Designing a minibinder for a Paenibacillaceae carrier domain-containing protein

The target is a carrier domain-containing protein from Paenibacillaceae, possibly one domain of it: MIQLTKEQEIMGFLRKTIANLTENPALEQELEDDQLIQQAGMDSVRIIKLIVEIELNYEIAFDDDELLTENFATLKVIGEQINQKLGVSL

The starting minibinder is: SEEEFYEEEEEAREYYEEKLVEWLEEAKEEFYNELKNAGKEEAFEELEEEFEEVLEEFLEEGSNDEISVKRYLREFMKRAQAIKEKYIAQQ

Backbone model:
């Protein structure tokens, strides 16, 4: 049995959440790590909702100046943002 | 000119106010649908009250930039999520 890394768990959460927000279940597996999520159906409102769901799920808080679209452009970048917040917290 | 300065400032304010309203309406619609699908229509009035309160707070602050619009949208979504949790069993 292979134990999921923290990064794999974070990526799985993001993929499932984005698939739910966009109402596109196939996106959970088809979204690439470096793909712009805005081109996959994540508009500005959905991105803010994703941020709120991240904050609730991981019990972290992003600063106002961190809400820039480029900070949440891809799964890879979003995962890095989450890791930084959790690493400081841990 | 001074007249051109005031016109540009008013246009920027109107732009961000309209942007926030558009984004709040979209977010409210999504939360309405979630509450409706759970059979919790009694929560609609609370959701509308938070929408109006957040918009009033934005207008009182007088901000006219995109970071502020996103901050108030995020604030509304936090309040709406709390309403959702109050009426729908927690996950």

Every structure and binding effect described here is computed, and none has been measured.

1. What happens when the starting design, our first reference, takes the swaps E26K and M77F? Predicted binding is about the same, so the reference stays. In the binder's helix 1, K26 turns a like-charge encounter with target D43 into a salt bridge and still touches target V45. In helix 3, F77 covers target V45, I48 and K49 as methionine did, and adds V52. Both changes look attractive, yet together they bring no net benefit.

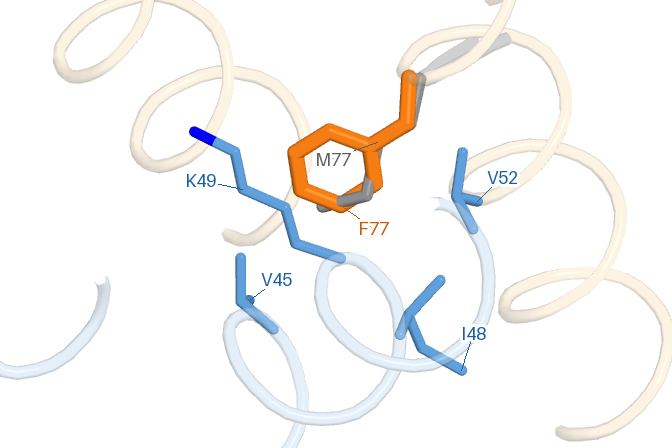
M77F beside target V45, I48, K49 and V52, with the old side chain in gray, the new one in orange and target residues in blue. Throughout, dashed lines are the polar contacts of just the one model drawn; the description keeps to bonds found in a majority of the models.

2. Does N37A, in the binder's helix 1, make a difference? The prediction hardly moves, and the swap is not kept. Neither asparagine nor alanine has a lasting contact with the target here, which probably explains the indifference.

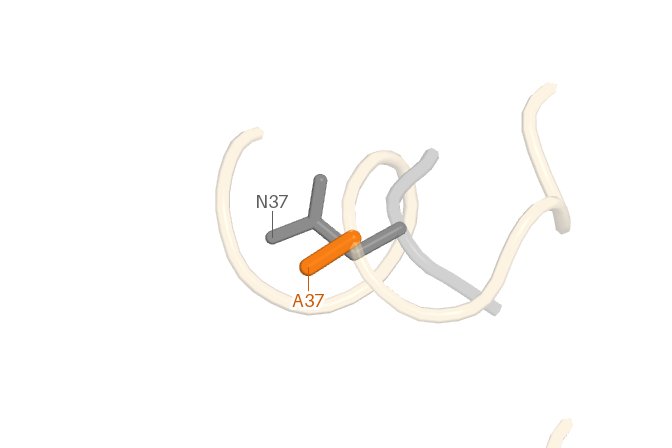
N37A, with no target residue near enough to be drawn.

3. How does the binder fare with F31V and I67V? It comes out far behind in the prediction. F31 lay against target K49, which V31 no longer reaches. I67 rested on target D64 and L68, whereas V67 only grazes L67 and L68. The salt bridge from binder E34 to target K49 also disappears. Smaller side chains seem to loosen the fit on both helices, though the round cannot apportion the blame.

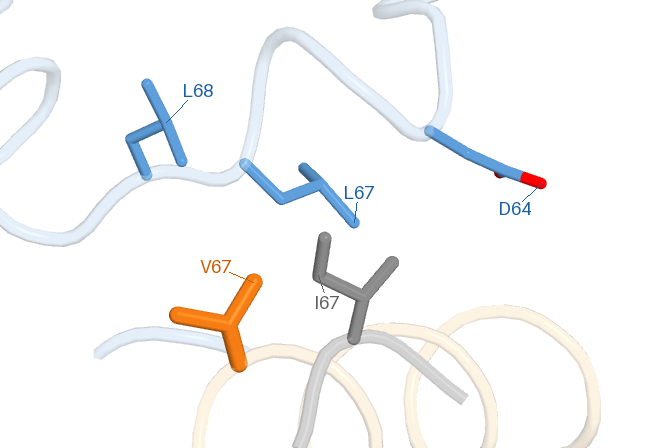
I67V near target D64, L67 and L68.

4. What does the swap E26D do? It is predicted to impair binding. Binder E26 leans on target V45 despite the nearby negative charge of D43, while D26 holds no stable contact. Aspartate has the same charge but is a carbon shorter, so lost reach is a plausible cause.

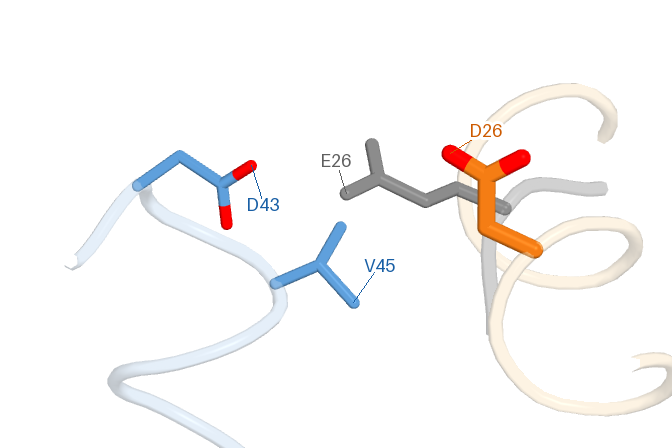
E26D with target D43 and V45.

5. And if helix 3 takes I67M and K70Q? The result is a large predicted loss. In the reference, binder I67 sits against target D64 and L68, while K70 lies along target I48 and L67 and hydrogen-bonds to T69 and the L67 backbone. The variant cannot be placed reliably on the target, so there are no new contacts to show which swap is responsible.

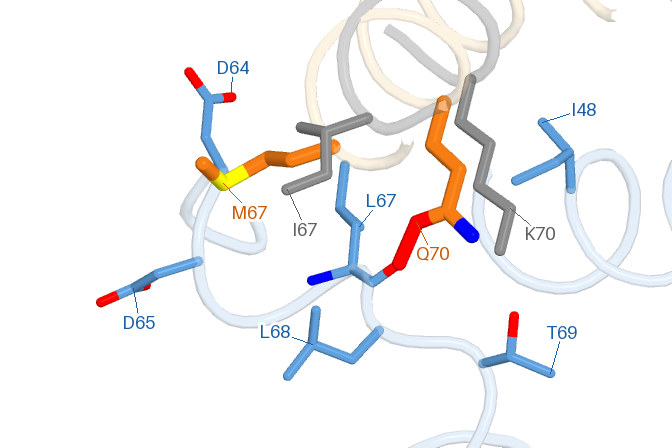
K70Q and I67M among target I48, D64, D65, L67, L68 and T69.

6. What do R74W and M77W bring to helix 3? This design ranks far worse, and its position on the target is uncertain. Binder R74 forms salt bridges with target E55 and D64, hydrogen-bonds to the F62 backbone and touches L67. Tryptophan cannot supply that positive charge, and the two bulky rings may also crowd the interface, but neither swap is tested alone.

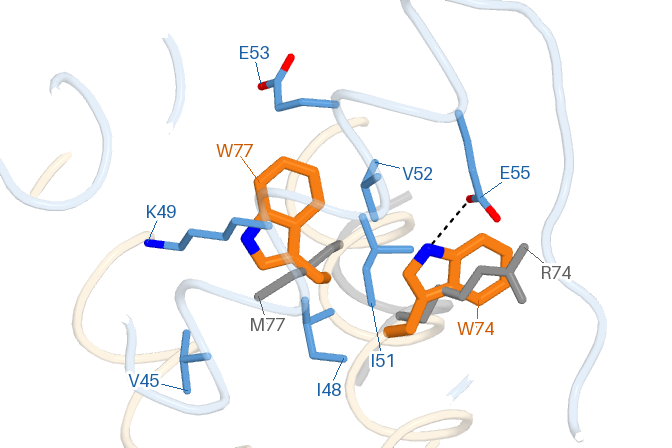
R74W and M77W facing target residues that include I48, K49, V52 and E55.

7. What follows from L73Y alone? The modelled interface deteriorates sharply, leaving no trustworthy binding arrangement. Binder L73 nestles against target V45 and I48. That hydrophobic patch appears to suit leucine, and may have neither room for tyrosine's ring nor a partner for its hydroxyl.

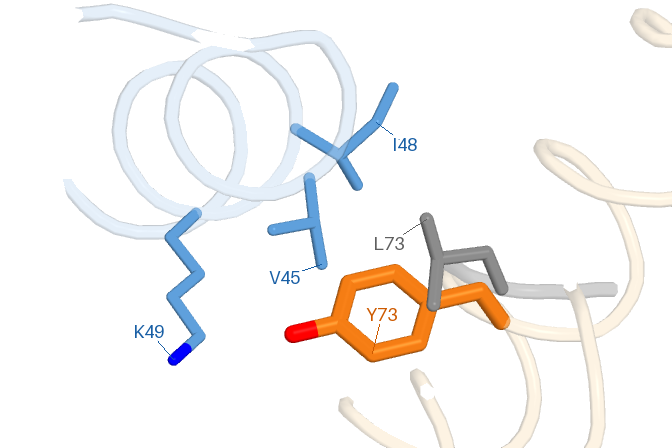
L73Y next to target V45, I48 and K49.

8. How does helix 1 respond to E34R? The swap is predicted to impair binding severely. Binder E34 forms a salt bridge with target K49, whereas R34 finds no regular partner, and across the interface binder K70 loses its hold on target L67. Replacing an attraction to the lysine with a like charge probably unsettles the wider fit.

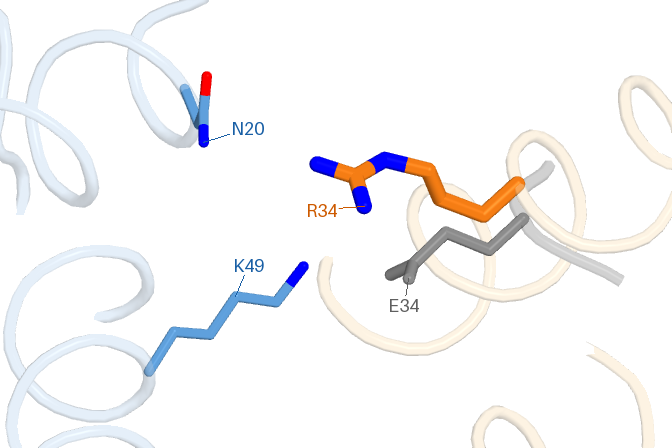
E34R with target N20 and K49.

9. Where do E7A and M77L leave the design? It comes out behind in the prediction. Binder position 7 stays clear of the target with either residue. L77 keeps target I48 and K49 but trades V45 for V52, while binder E26 slips off target V45 and F31 off target K49. That makes the leucine the likelier cause, although E7A could act indirectly.

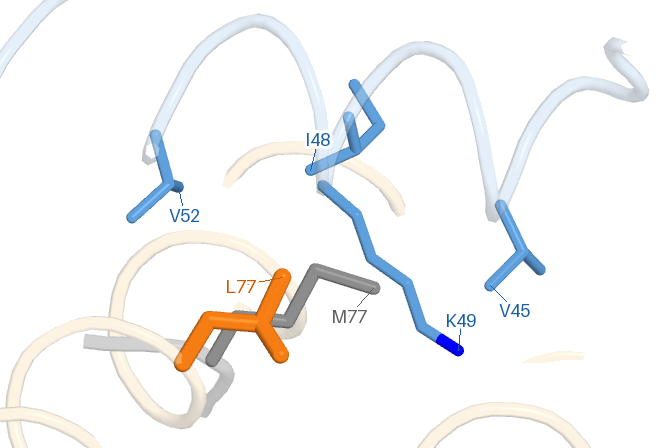
M77L beside target V45, I48, K49 and V52.

10. What is the effect of K70R together with R74N? The pair ranks far worse, with no dependable placement on the target. Arginine preserves the charge at binder position 70, but the short, neutral N74 cannot reproduce R74's salt bridges to target E55 and D64. As in round 6, a large predicted loss accompanies the removal of R74, though again alongside another swap.

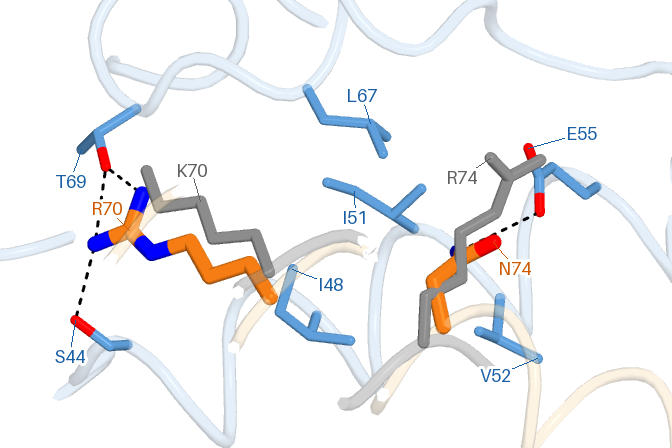
K70R and R74N with target residues including I48, E55, L67 and T69.

11. What about M77T, in helix 3? It is predicted to improve binding, and this design becomes the reference. Where methionine touched target V45, I48 and K49, threonine meets K49 and V52, and binder K70 lets go of target I48. The contacts do not readily explain the advantage. Perhaps a compact side chain settles against this target helix more easily than the larger ones tried.

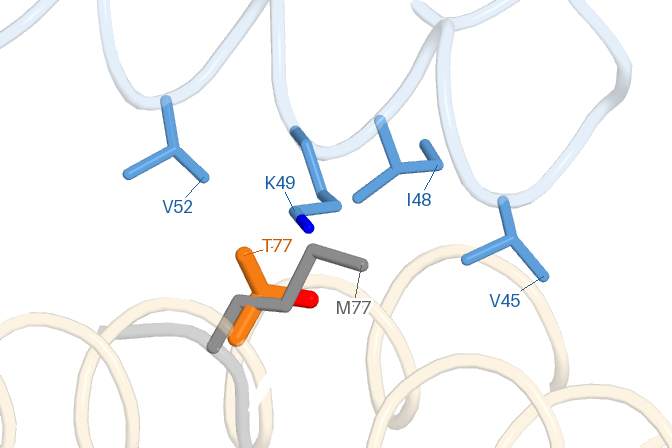
M77T beside target V45, I48, K49 and V52.

12. How does E26D behave with T77 in place? It gives a predicted loss, as in round 4. Binder E26 rests on target V45, which D26 merely brushes. The same result in both backgrounds supports the idea that this position needs length.

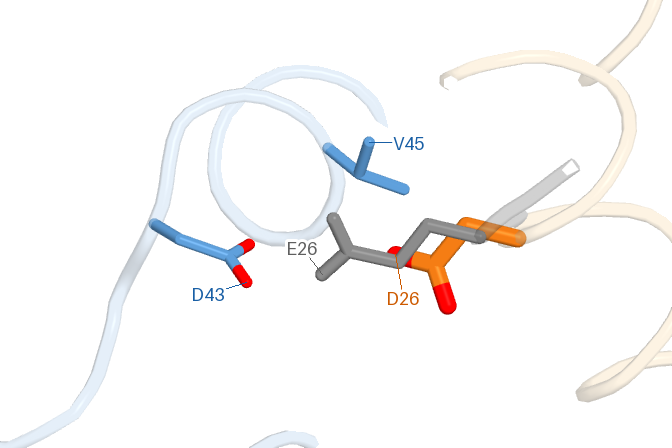
E26D near target D43 and V45.

13. What comes of K70L and K78R in helix 3? The design comes out ahead in the prediction, and both swaps are carried into the new reference. L70 gives up lysine's hydrogen bonds to target T69 and the L67 backbone, and instead fits against target I48, L67 and L68. R78 touches target V52 just as K78 did, and binder I67 gains contact with target D65. Leucine among hydrophobic neighbours is a tempting explanation, but its share cannot be separated from that of K78R.

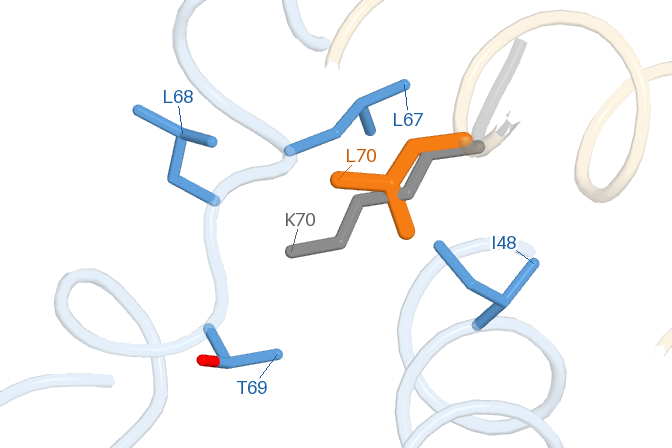
K70L among target I48, L67, L68 and T69.

14. What happens with E66G and L73R, also in helix 3? The design ranks far worse and is discarded. The binder takes a different position on the target, with R73 holding none of leucine's contacts to target V45 and I48. Binder position 66 stays marginal, skimming target L68 before and E55 afterwards. A charge probably suits the hydrophobic patch poorly, although glycine may also weaken the helix.

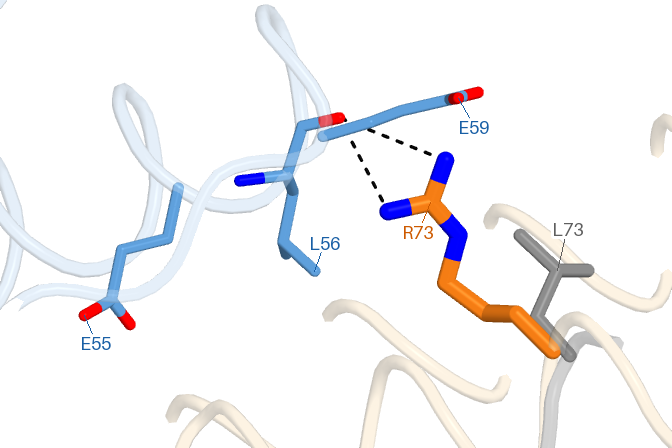
L73R with target E55, L56 and E59, the old binder overlaid on the new pose.

15. Do N33K and R71K shift the outcome? The prediction is essentially level, and the reference stands. In helix 1, K33 forms a salt bridge with target E23, where asparagine had no lasting contact. In helix 3, K71 still touches target D64 but loses arginine's salt bridge to it, and binder Q81 now meets target L56. These changes could offset one another, or each could matter little.

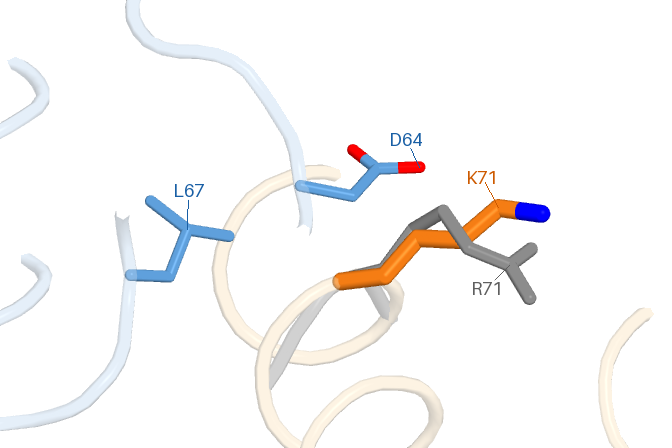
R71K near target D64 and L67.

16. How do W23F and E30K play out in helix 1? The modelled interface deteriorates greatly, and the binder sits differently on the target. W23 lay against target S44 and V45, whereas F23 meets V45 and K49. E30 had salt bridges to target R46 and K49, while K30 makes only glancing contact with E53. Repulsion from those basic residues is a likely contributor, but the smaller ring may matter too.

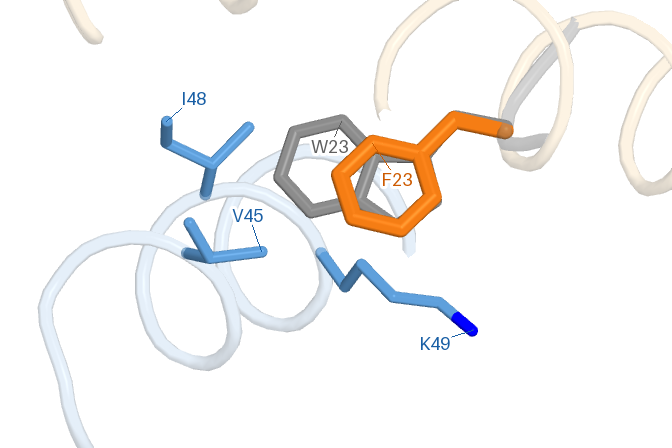
W23F with target V45, I48 and K49, the old binder overlaid on the new pose.

17. What does N33K do by itself? Predicted binding is about unchanged, so the swap is left out. Binder K33 again bridges to target E23, without evident benefit. This suggests that R71K also has little effect in round 15, and shows that an extra salt bridge need not improve the prediction.

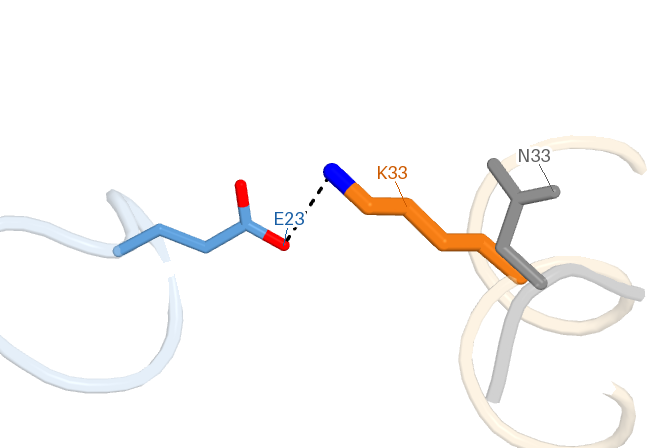
N33K with target E23.

The best design overall is the reference from round 13, which carries K70L, M77T and K78R and comes out far ahead of the start in the prediction, with a confidently modelled interface: SEEEFYEEEEEAREYYEEKLVEWLEEAKEEFYNELKNAGKEEAFEELEEEFEEVLEEFLEEGSNDEISVLRYLREFTRRAQAIKEKYIAQQ

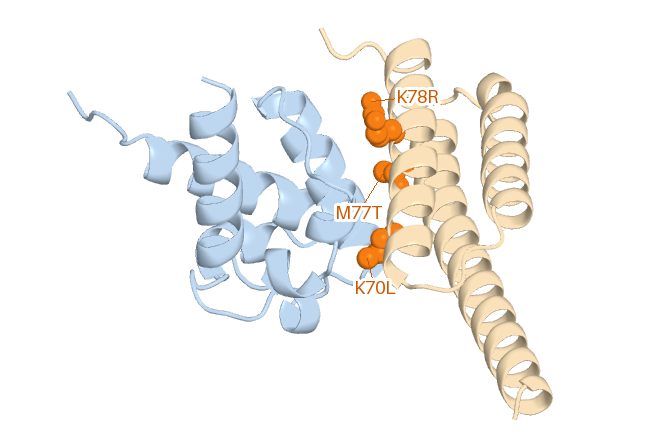
The whole final complex, with the target in pale blue, the binder in pale orange and the side chains that differ from the start as orange spheres.

What, then, does this target want? The predictions favor a fitted, mostly hydrophobic centre on the binder's helix 3: leucine at 73 against target V45 and I48, compact threonine at 77 against target I48, K49 and V52, and leucine at 70 against target I48, L67 and L68. That last choice is supported only together with R78, beside target V52. Binder I67, on target D64, D65 and L68, and binder W23 and F31, on target S44, V45 and K49, appear worth keeping, though each is changed only as part of a pair.

Around this centre, the predictions favor acidic binder residues at 30 and 34 facing target R46 and K49, and arginine at 74 facing target E55 and D64. Binder position 26 seems to need reach to target V45 more than a particular charge, while positions 33, 37 and 71 tolerate the swaps tried. The changes to avoid are tyrosine at 73, arginine at 34 and aspartate at 26, each a predicted loss on its own. Paired swaps also caution against a positive charge at 30 or 73, removing R74, and shrinking the hydrophobic side chains at 23, 31 and 67.